# Fitting a minibinder to the loops of a c-type cytochrome

A surface made of small side chains, exposed backbone and scattered hydrophobic groups poses an awkward chemical problem. A binder has to cover the greasy parts closely without stranding polar groups away from water. This site, on a c-type cytochrome from Bacteroidota, presented such a surface across a short helical stretch and neighbouring loops.

Target sequence: MKQIFMVLGMCLCSSFVMGQSALDDRMKRGKEIYNVQCIACHMETGDGIVGAFPPLAKSDYLLENIPRAAKEILGGLSGEIVVNGVTYNGVMPSHDLDPKALTDVLNYITNSWGNDHGLIPESLVKKAIN

Starting minibinder: QSIEMQRVLKPLHMLPYQGPNGARILAKHVLRKAREIGPDALEEVARIGIEEGLMTPEELEEFLREVDAED

Predicted starting complex, target first:
């Protein structure tokens, strides 16, 4: 009984550590991509510019539909959206990101600045953009 | 160009893709950031803005007055 519980506890800890390491690695690469492709408009804080560039930090629009976010990052976004009760009607251009890079930047923006989505696997992103 | 300047010039070139209210907000943000970098950066952003038709000289003066009043 005690040995079985200790073995189960060690397995759970190992799985948790591995999952956290995978997210951390994706967030590190995602931050580099963000700093080249996104930061000029959405800011280091993910706050954007209220009324001009929507926030990514605690964004109801972003967090409600990750597959949509993947499609919009790749293909661009135009038309009216509402983010946290504020209307935005600008254009975000398309971005030339392969599925790995897109997954990395999505993990960064959905798990930074108080966002806490958890790990987004590349398979989910690949399915969304096909 | 510095990384700071690139981060101001990219949003400046997004002005044509904004609605009227968003364009005003964005133009003032860009001018405020350029002023924070320094007077040479502000002059360069203003010159590019007018030269490329992103704002008129009258709009530039108005936006600078609004930025000064807000600070």
């Amino acid at each position: 009984m005690k040995q079985i519980f200790m073995v189960l506890g060690m397995c759970l800890c190992s799985s948790f550590v591995m999952g956290q390491s995978a997210l951390d690695d994706r967030m590190k690469r995602g931050k580099e991509i963000y700093n080249v492709q996104c930061i000029a408009c959405h800011m280091e804080t993910g706050d954007g510019i209220v009324g001009a560039f929507p926030p990514l930090a605690k964004s109801d629009y972003l967090l409600e539909n990750i597959p949509r976010a993947a499609k919009e990052i790749l293909g661009g976004l135009s038309g009216e959206i509402v983010v946290n009760g504020v209307t935005y009607n600008g254009v975000m251009p398309s971005h030339d990101l392969d599925p790995k890079a897109l997954t990395d930047v999505l993990n960064y923006i959905t798990n930074s600045w108080g966002n806490d989505h958890g790990l987004i696997p590349e398979s989910l992103v690949k399915k969304a953009i096909n | 160009q510095s990384i700071e300047m690139q981060r101001v010039l990219k949003p400046l070139h997004m002005l044509p893709y904004q609605g009227p209210n968003g364009a005003r907000i964005l133009a003032k943000h860009v001018l405020r950031k350029a002023r924070e970098i320094g007077p040479d950066a502000l002059e360069e952003v203003a010159r590019i803005g007018i030269e490329e038709g992103l704002m008129t000289p009258e709009e530039l003066e108005e936006f600078l007055r609004e930025v000064d009043a807000e600070d």

All structures and outcomes here were computed, so a better or worse rank means a predicted shift in binding, with nothing measured. Each round began from the best design so far, and its changes were kept only if it ranked better.

## The first helix and the adjoining loop

Round 1 made the change Arg7Trp in the binder's first helix, where arginine had rested against the target's Ile39. The design ranked worse. Tryptophan still touched Ile39, so its large ring apparently brought no useful extra packing.

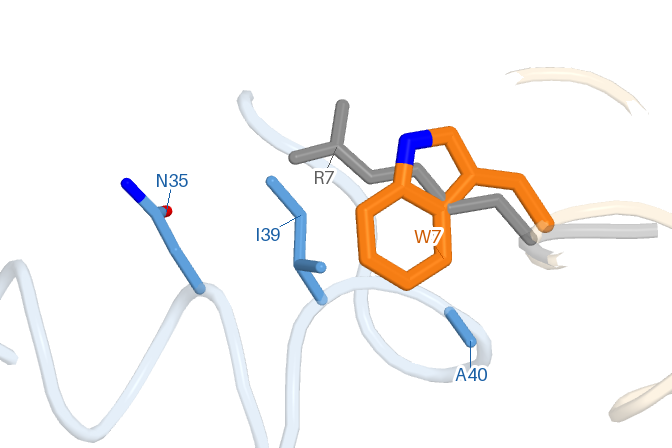
Arg7Trp, with the old side chain in gray, the new one in orange, and target residues Asn35, Ile39 and Ala40 in blue. Throughout, dashed lines are the polar contacts of just the one model drawn; the description keeps to bonds found in a majority of the models.

Round 2 shortened the same neighbour of Ile39 with Arg7Asn, which also ranked worse. Asparagine met the target's Ala40 instead, perhaps lacking the reach to cover Ile39.

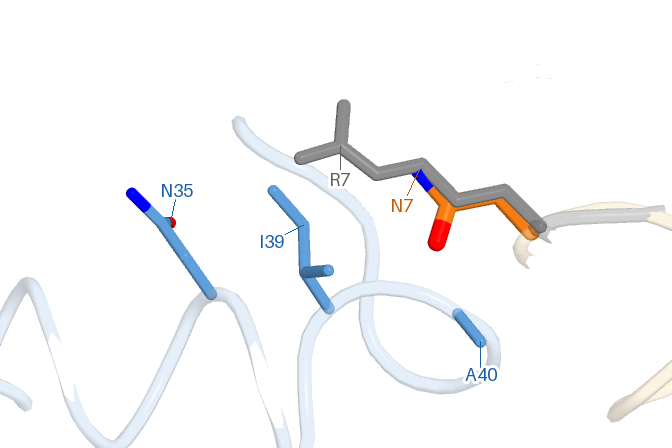
Arg7Asn beside target residues Asn35, Ile39 and Ala40.

Round 3 combined Lys10His and Gln18Met. Lys10 had lain against the target's Ala40 and hydrogen-bonded to its Gln37 backbone, while Gln18, in the binder's loop, had grazed target residues Ala52, Phe53 and Gly90. The pair ranked worse. Methionine settled onto Ala52 and Phe53, but histidine kept only the Ala40 contact, and a backbone hydrogen bond between binder Tyr17 and target Val91 disappeared. The polar losses may have outweighed the new packing.

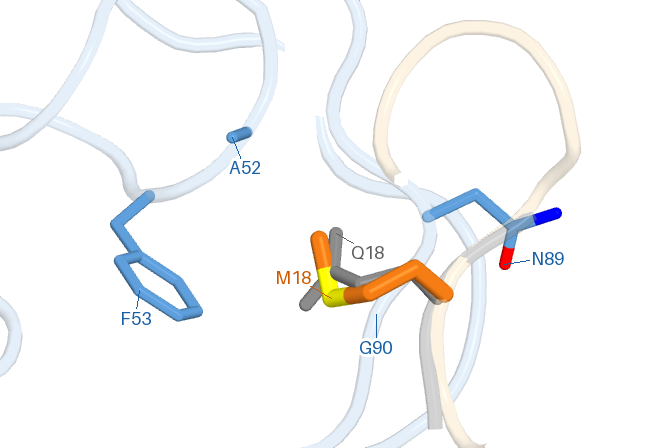
Gln18Met among target residues Ala52, Phe53, Asn89 and Gly90.

## Around the target's Gly51 and Phe53

In round 4, Gly22Ser added a side chain to the binder's second helix, where glycine had only brushed the target's Gly51 and Ala52. The result was a worse rank. Serine hydrogen-bonded to the Gly51 backbone and binder Arg7 reached target Ala40, but Tyr17 again lost its bond to the target. A new hydrogen bond may gain little when both partners must first give up water.

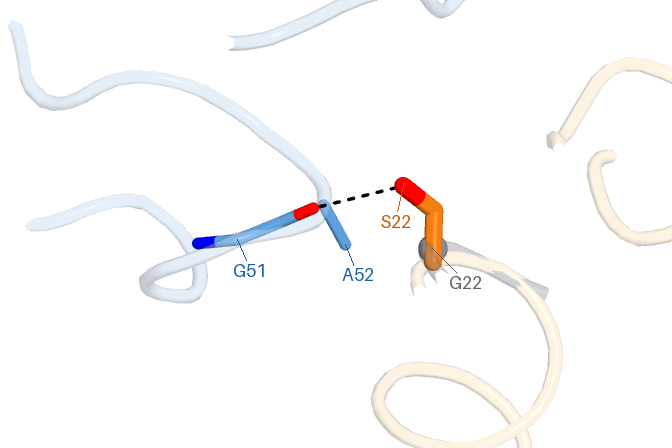
Gly22Ser next to target residues Gly51 and Ala52.

Round 5 tried Leu26Phe, replacing a second-helix leucine that leaned on the target's Phe53. This ranked far worse, and no reliable bound arrangement emerged. The rigid ring may have been too large for the space, although there were no contacts to confirm this.

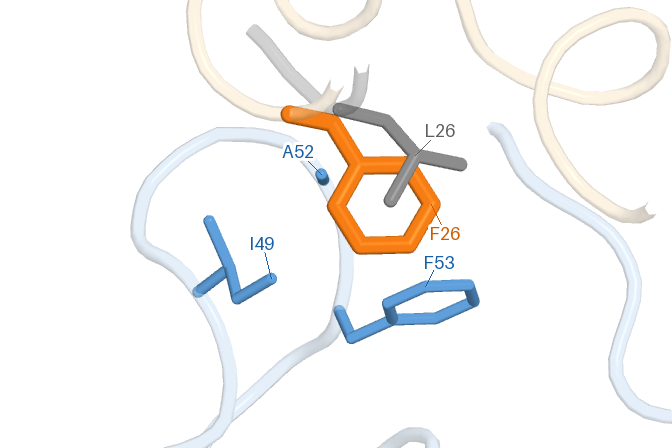
Leu26Phe with target residues Ile49, Ala52 and Phe53.

Round 6 paired Tyr17His with Gln18Pro. Tyr17, at the end of the first helix, had both packed against and hydrogen-bonded to the target's Val91, while Gln18 had made only glancing contact. The variant ranked far worse and could not be placed with confidence. Proline restricts the backbone and histidine offers less hydrophobic surface, so either could have been responsible.

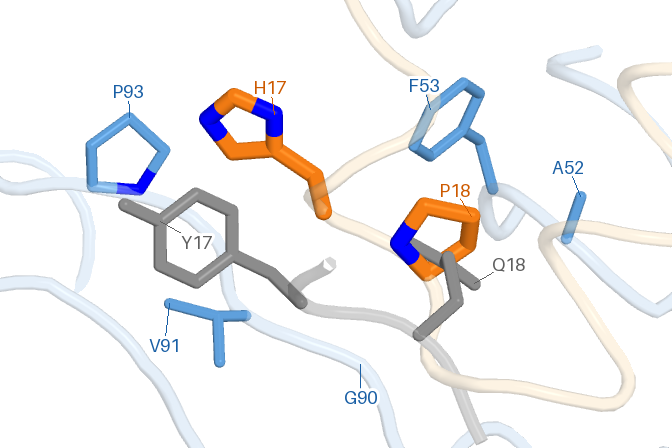
Tyr17His and Gln18Pro near target residues Phe53, Gly90, Val91 and Pro93.

Ile25Thr and His29Asn came together in round 7. On the second helix, Ile25 had covered the target's Gly51, and His29 had touched its Met43 and Ile49. The design ranked far worse, leaving its position on the target uncertain. Smaller polar side chains probably covered this nonpolar patch poorly.

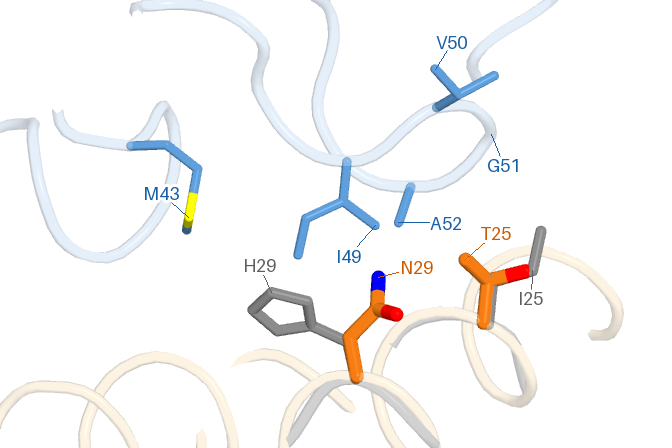
Ile25Thr and His29Asn, laid onto the earlier design's pose, with target residues Met43, Ile49 and Gly51.

Round 8 introduced Met14Asp where the first helix's methionine had pressed against the target's Phe53. It ranked far worse and yielded no dependable complex. Burying a short, charged side chain beside an aromatic ring would be expected to carry a heavy cost.

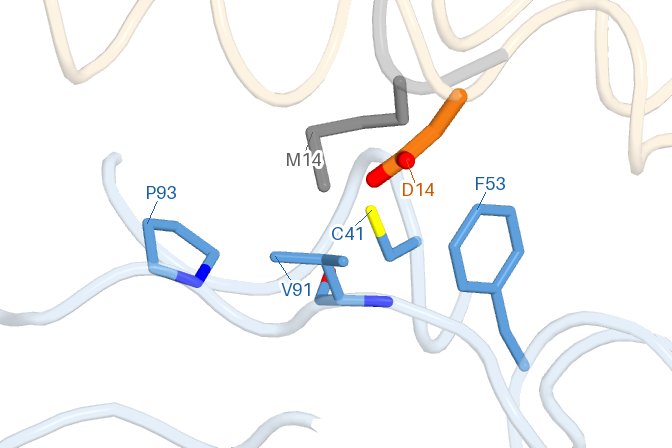
Met14Asp facing target residues Cys41, Phe53, Val91 and Pro93.

## The second helix and the rim of the site

Round 9, still working from the starting sequence, made His29Tyr and Ala46Lys. His29 had sat against the target's Met43 and Ile49, whereas Ala46, in the third helix, had no lasting contact with the target. This version ranked better, and both changes entered the best design so far. Tyrosine kept the same partners, lysine stayed off the interface, and binder Gln18 drew closer to target Ala52. The larger ring plausibly covered the hydrophobic patch more fully, but neither change was tested alone.

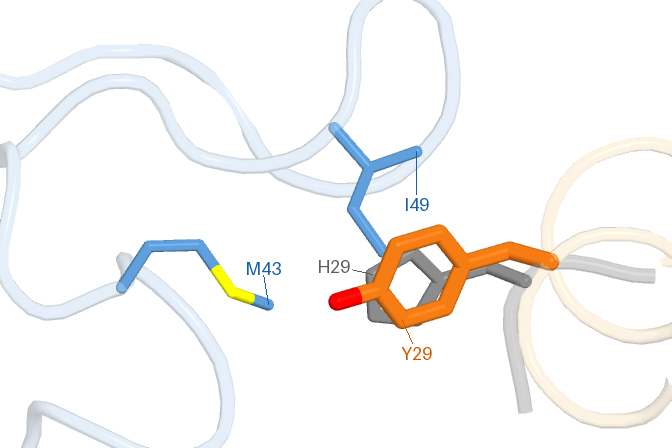
His29Tyr against target residues Met43 and Ile49.

Round 10 joined Lys10Glu, at a contact with the target's Ala40, to Gly22Ile, where glycine had skimmed its Gly51 and Ala52. Together they ranked far worse. Glutamate stayed on Ala40, and isoleucine reached Ala52 and Phe53. Binder residues Pro11 and Met14 left Phe53, with Met14 moving to target Cys41. Binder Gln18 gained Phe53 and a hydrogen bond to the target's Val91 backbone, while Tyr17 lost its own. Charge reversal or crowding may have hurt, but these mixed contacts did not settle the cause.

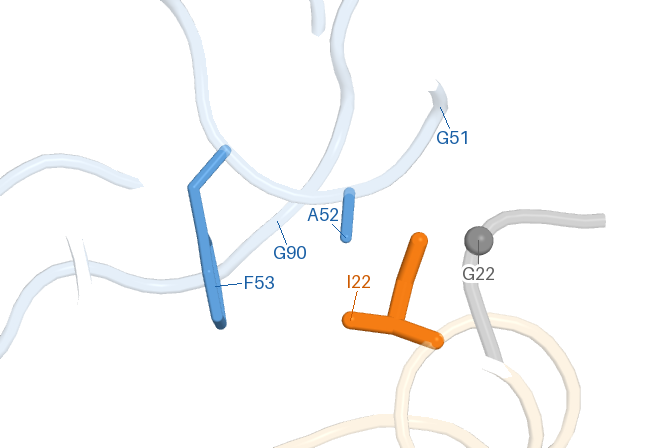
Gly22Ile among target residues Gly51, Ala52, Phe53 and Gly90.

Round 11 returned to the arginine on the target's Ile39 with Arg7Tyr, and the rank was worse. Tyrosine preserved that contact, as tryptophan had. All three replacements removed a long, flexible, positive side chain, suggesting that those properties mattered.

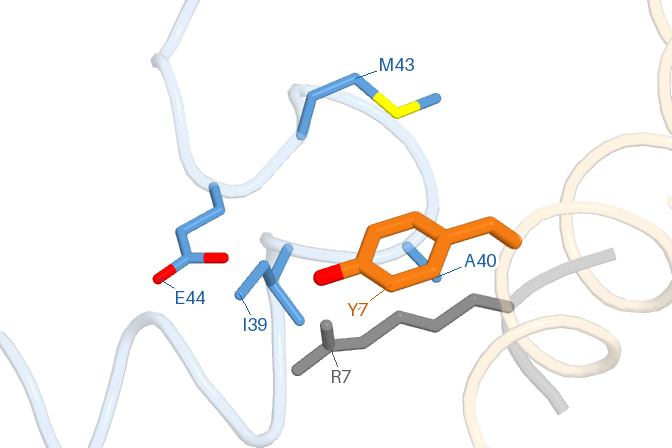
Arg7Tyr with target residues Ile39, Ala40, Met43 and Glu44.

In round 12, Gly19Ser altered a binder loop residue whose backbone had hydrogen-bonded to that of the target's Asn89. The change ranked worse. Serine lost the bond and scarcely reached Asn89, possibly because the loop needed a conformation that glycine adopts more easily.

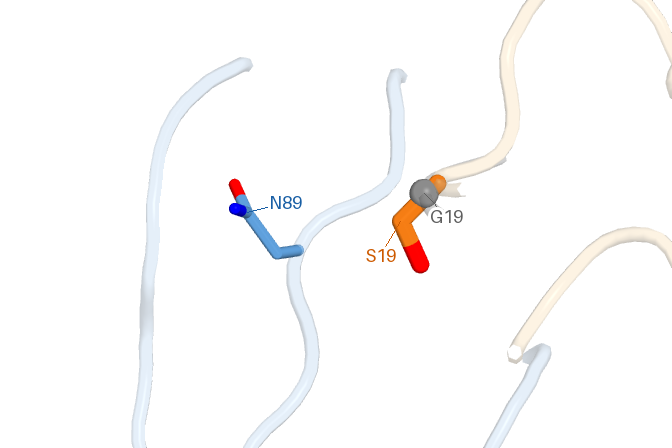
Gly19Ser beside target residue Asn89.

Round 13 applied Ile25Glu over the target's Gly51 and Tyr29Pro at the contact with its Met43 and Ile49. The combination ranked far worse, with no trustworthy binding geometry. Glutamate may have buried a charge, and proline may have distorted the helix as well as removing the ring.

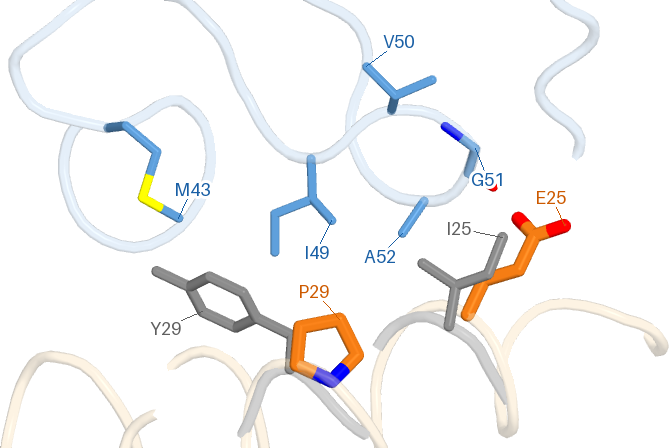
Ile25Glu and Tyr29Pro, laid onto the earlier design's pose, with target residues Met43, Ile49 and Gly51.

## Between the target's Cys41 and Gly90

Round 14 made the single change Pro11Leu in the first helix, where proline by then touched the target's Ala40 and Phe53. It ranked better and was carried forward. Leucine kept Phe53 and reached target Cys41 in place of Ala40. Its longer hydrophobic side chain probably filled the space better, and removing proline may also have steadied the helix.

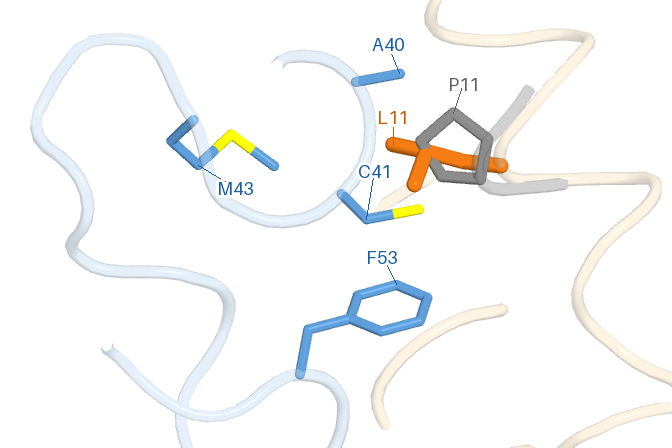
Pro11Leu among target residues Ala40, Cys41, Met43 and Phe53.

Round 15 combined Met14Val and Gln18Ile. Met14 had contacted the target's Phe53, and Gln18 now rested on its Ala52 and hydrogen-bonded to that residue's backbone. A far worse rank followed, without a credible bound structure. Valine lacks methionine's reach and isoleucine's side chain cannot hydrogen-bond, so both were plausible causes.

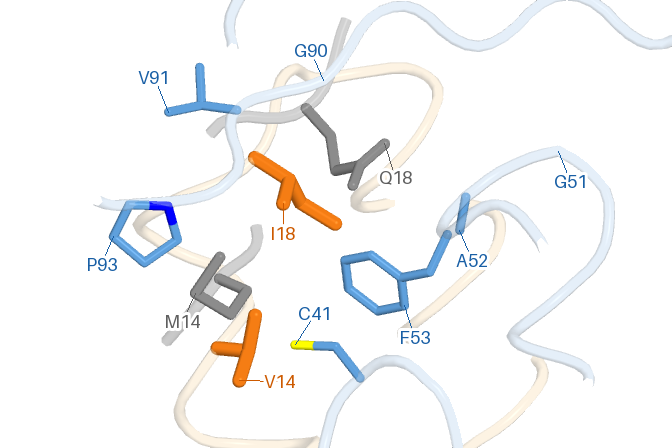
Met14Val and Gln18Ile near target residues Cys41, Ala52, Phe53 and Val91.

Round 16 brought Gly22Val and Ala23Lys to the second helix. Gly22 had made only faint contact with the target's Gly51 and Ala52, and Ala23 had no consistent partner. The design ranked better, and both changes were kept. Valine nestled against target Ala52 and Gly90, while lysine found no steady contact.

Elsewhere, binder Lys10 hydrogen-bonded to the target's Val36 backbone, and binder Leu11 reached target Ile49. The binder's Gln18 took over Phe53 from Leu11 and Met14, and its Tyr17 lost the backbone bond to Val91, which was evidently dispensable here. Valine may have filled a gap without serine's polarity or isoleucine's bulk, although both valine and isoleucine arrived with another change.

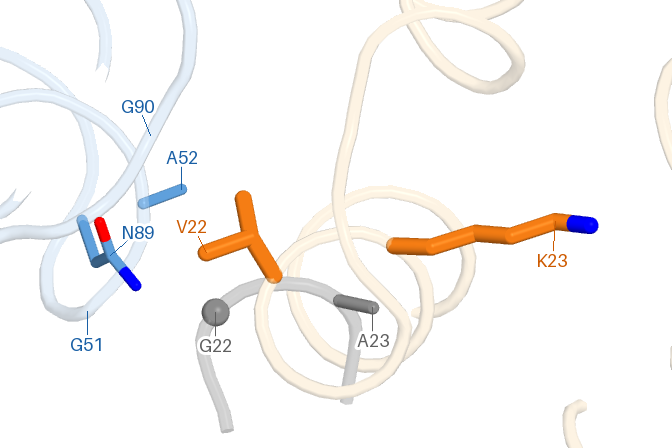
Gly22Val and Ala23Lys with target residues Gly51, Ala52, Asn89 and Gly90.

## The interface as a whole

The overall best design came from round 16 and ranked far better than the start. It carried Pro11Leu, Gly22Val, Ala23Lys, His29Tyr and Ala46Lys.

Final sequence: QSIEMQRVLKLLHMLPYQGPNVKRILAKYVLRKAREIGPDALEEVKRIGIEEGLMTPEELEEFLREVDAED

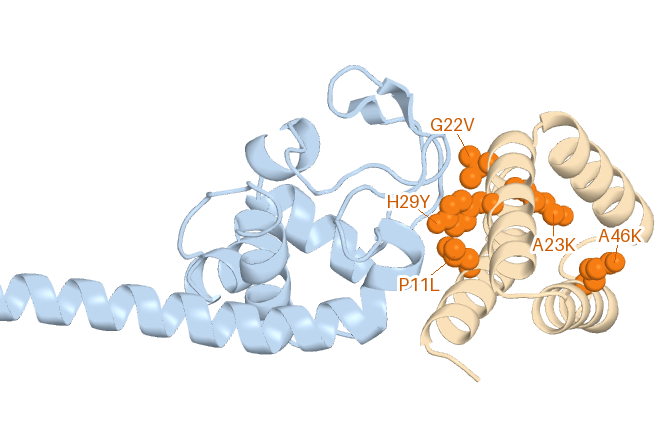
The final complex, with the target in pale blue, the binder in pale orange, and side chains that differ from the start as orange spheres.

The predictions favored a binder with a closely sized hydrophobic face. On the first helix, that meant Leu11 against the target's Ala40, Cys41 and Ile49, a long Met14 against Pro93, and an aromatic Tyr17 against Val91. On the second, it meant a compact Val22 against the target's Ala52 and Gly90, aliphatic Ile25 and Leu26 against Gly51 and Phe53 respectively, and the Tyr29 ring against Met43 and Ile49. Among the retained changes, only Pro11Leu showed its benefit alone.

Around that face, the predictions favored long, positive side chains at binder positions 7 and 10, near the target's Ile39 and Ala40. In the binder's loop they favored glycine at 19 and glutamine at 18, which could both pack and bond to target backbone. They disfavored aromatics or asparagine at 7, aspartate at 14, serine at 19 or 22, and phenylalanine at 26. On the less certain evidence of paired changes, they also argued against glutamate at 10, polar side chains at 25, and proline at 18 or 29.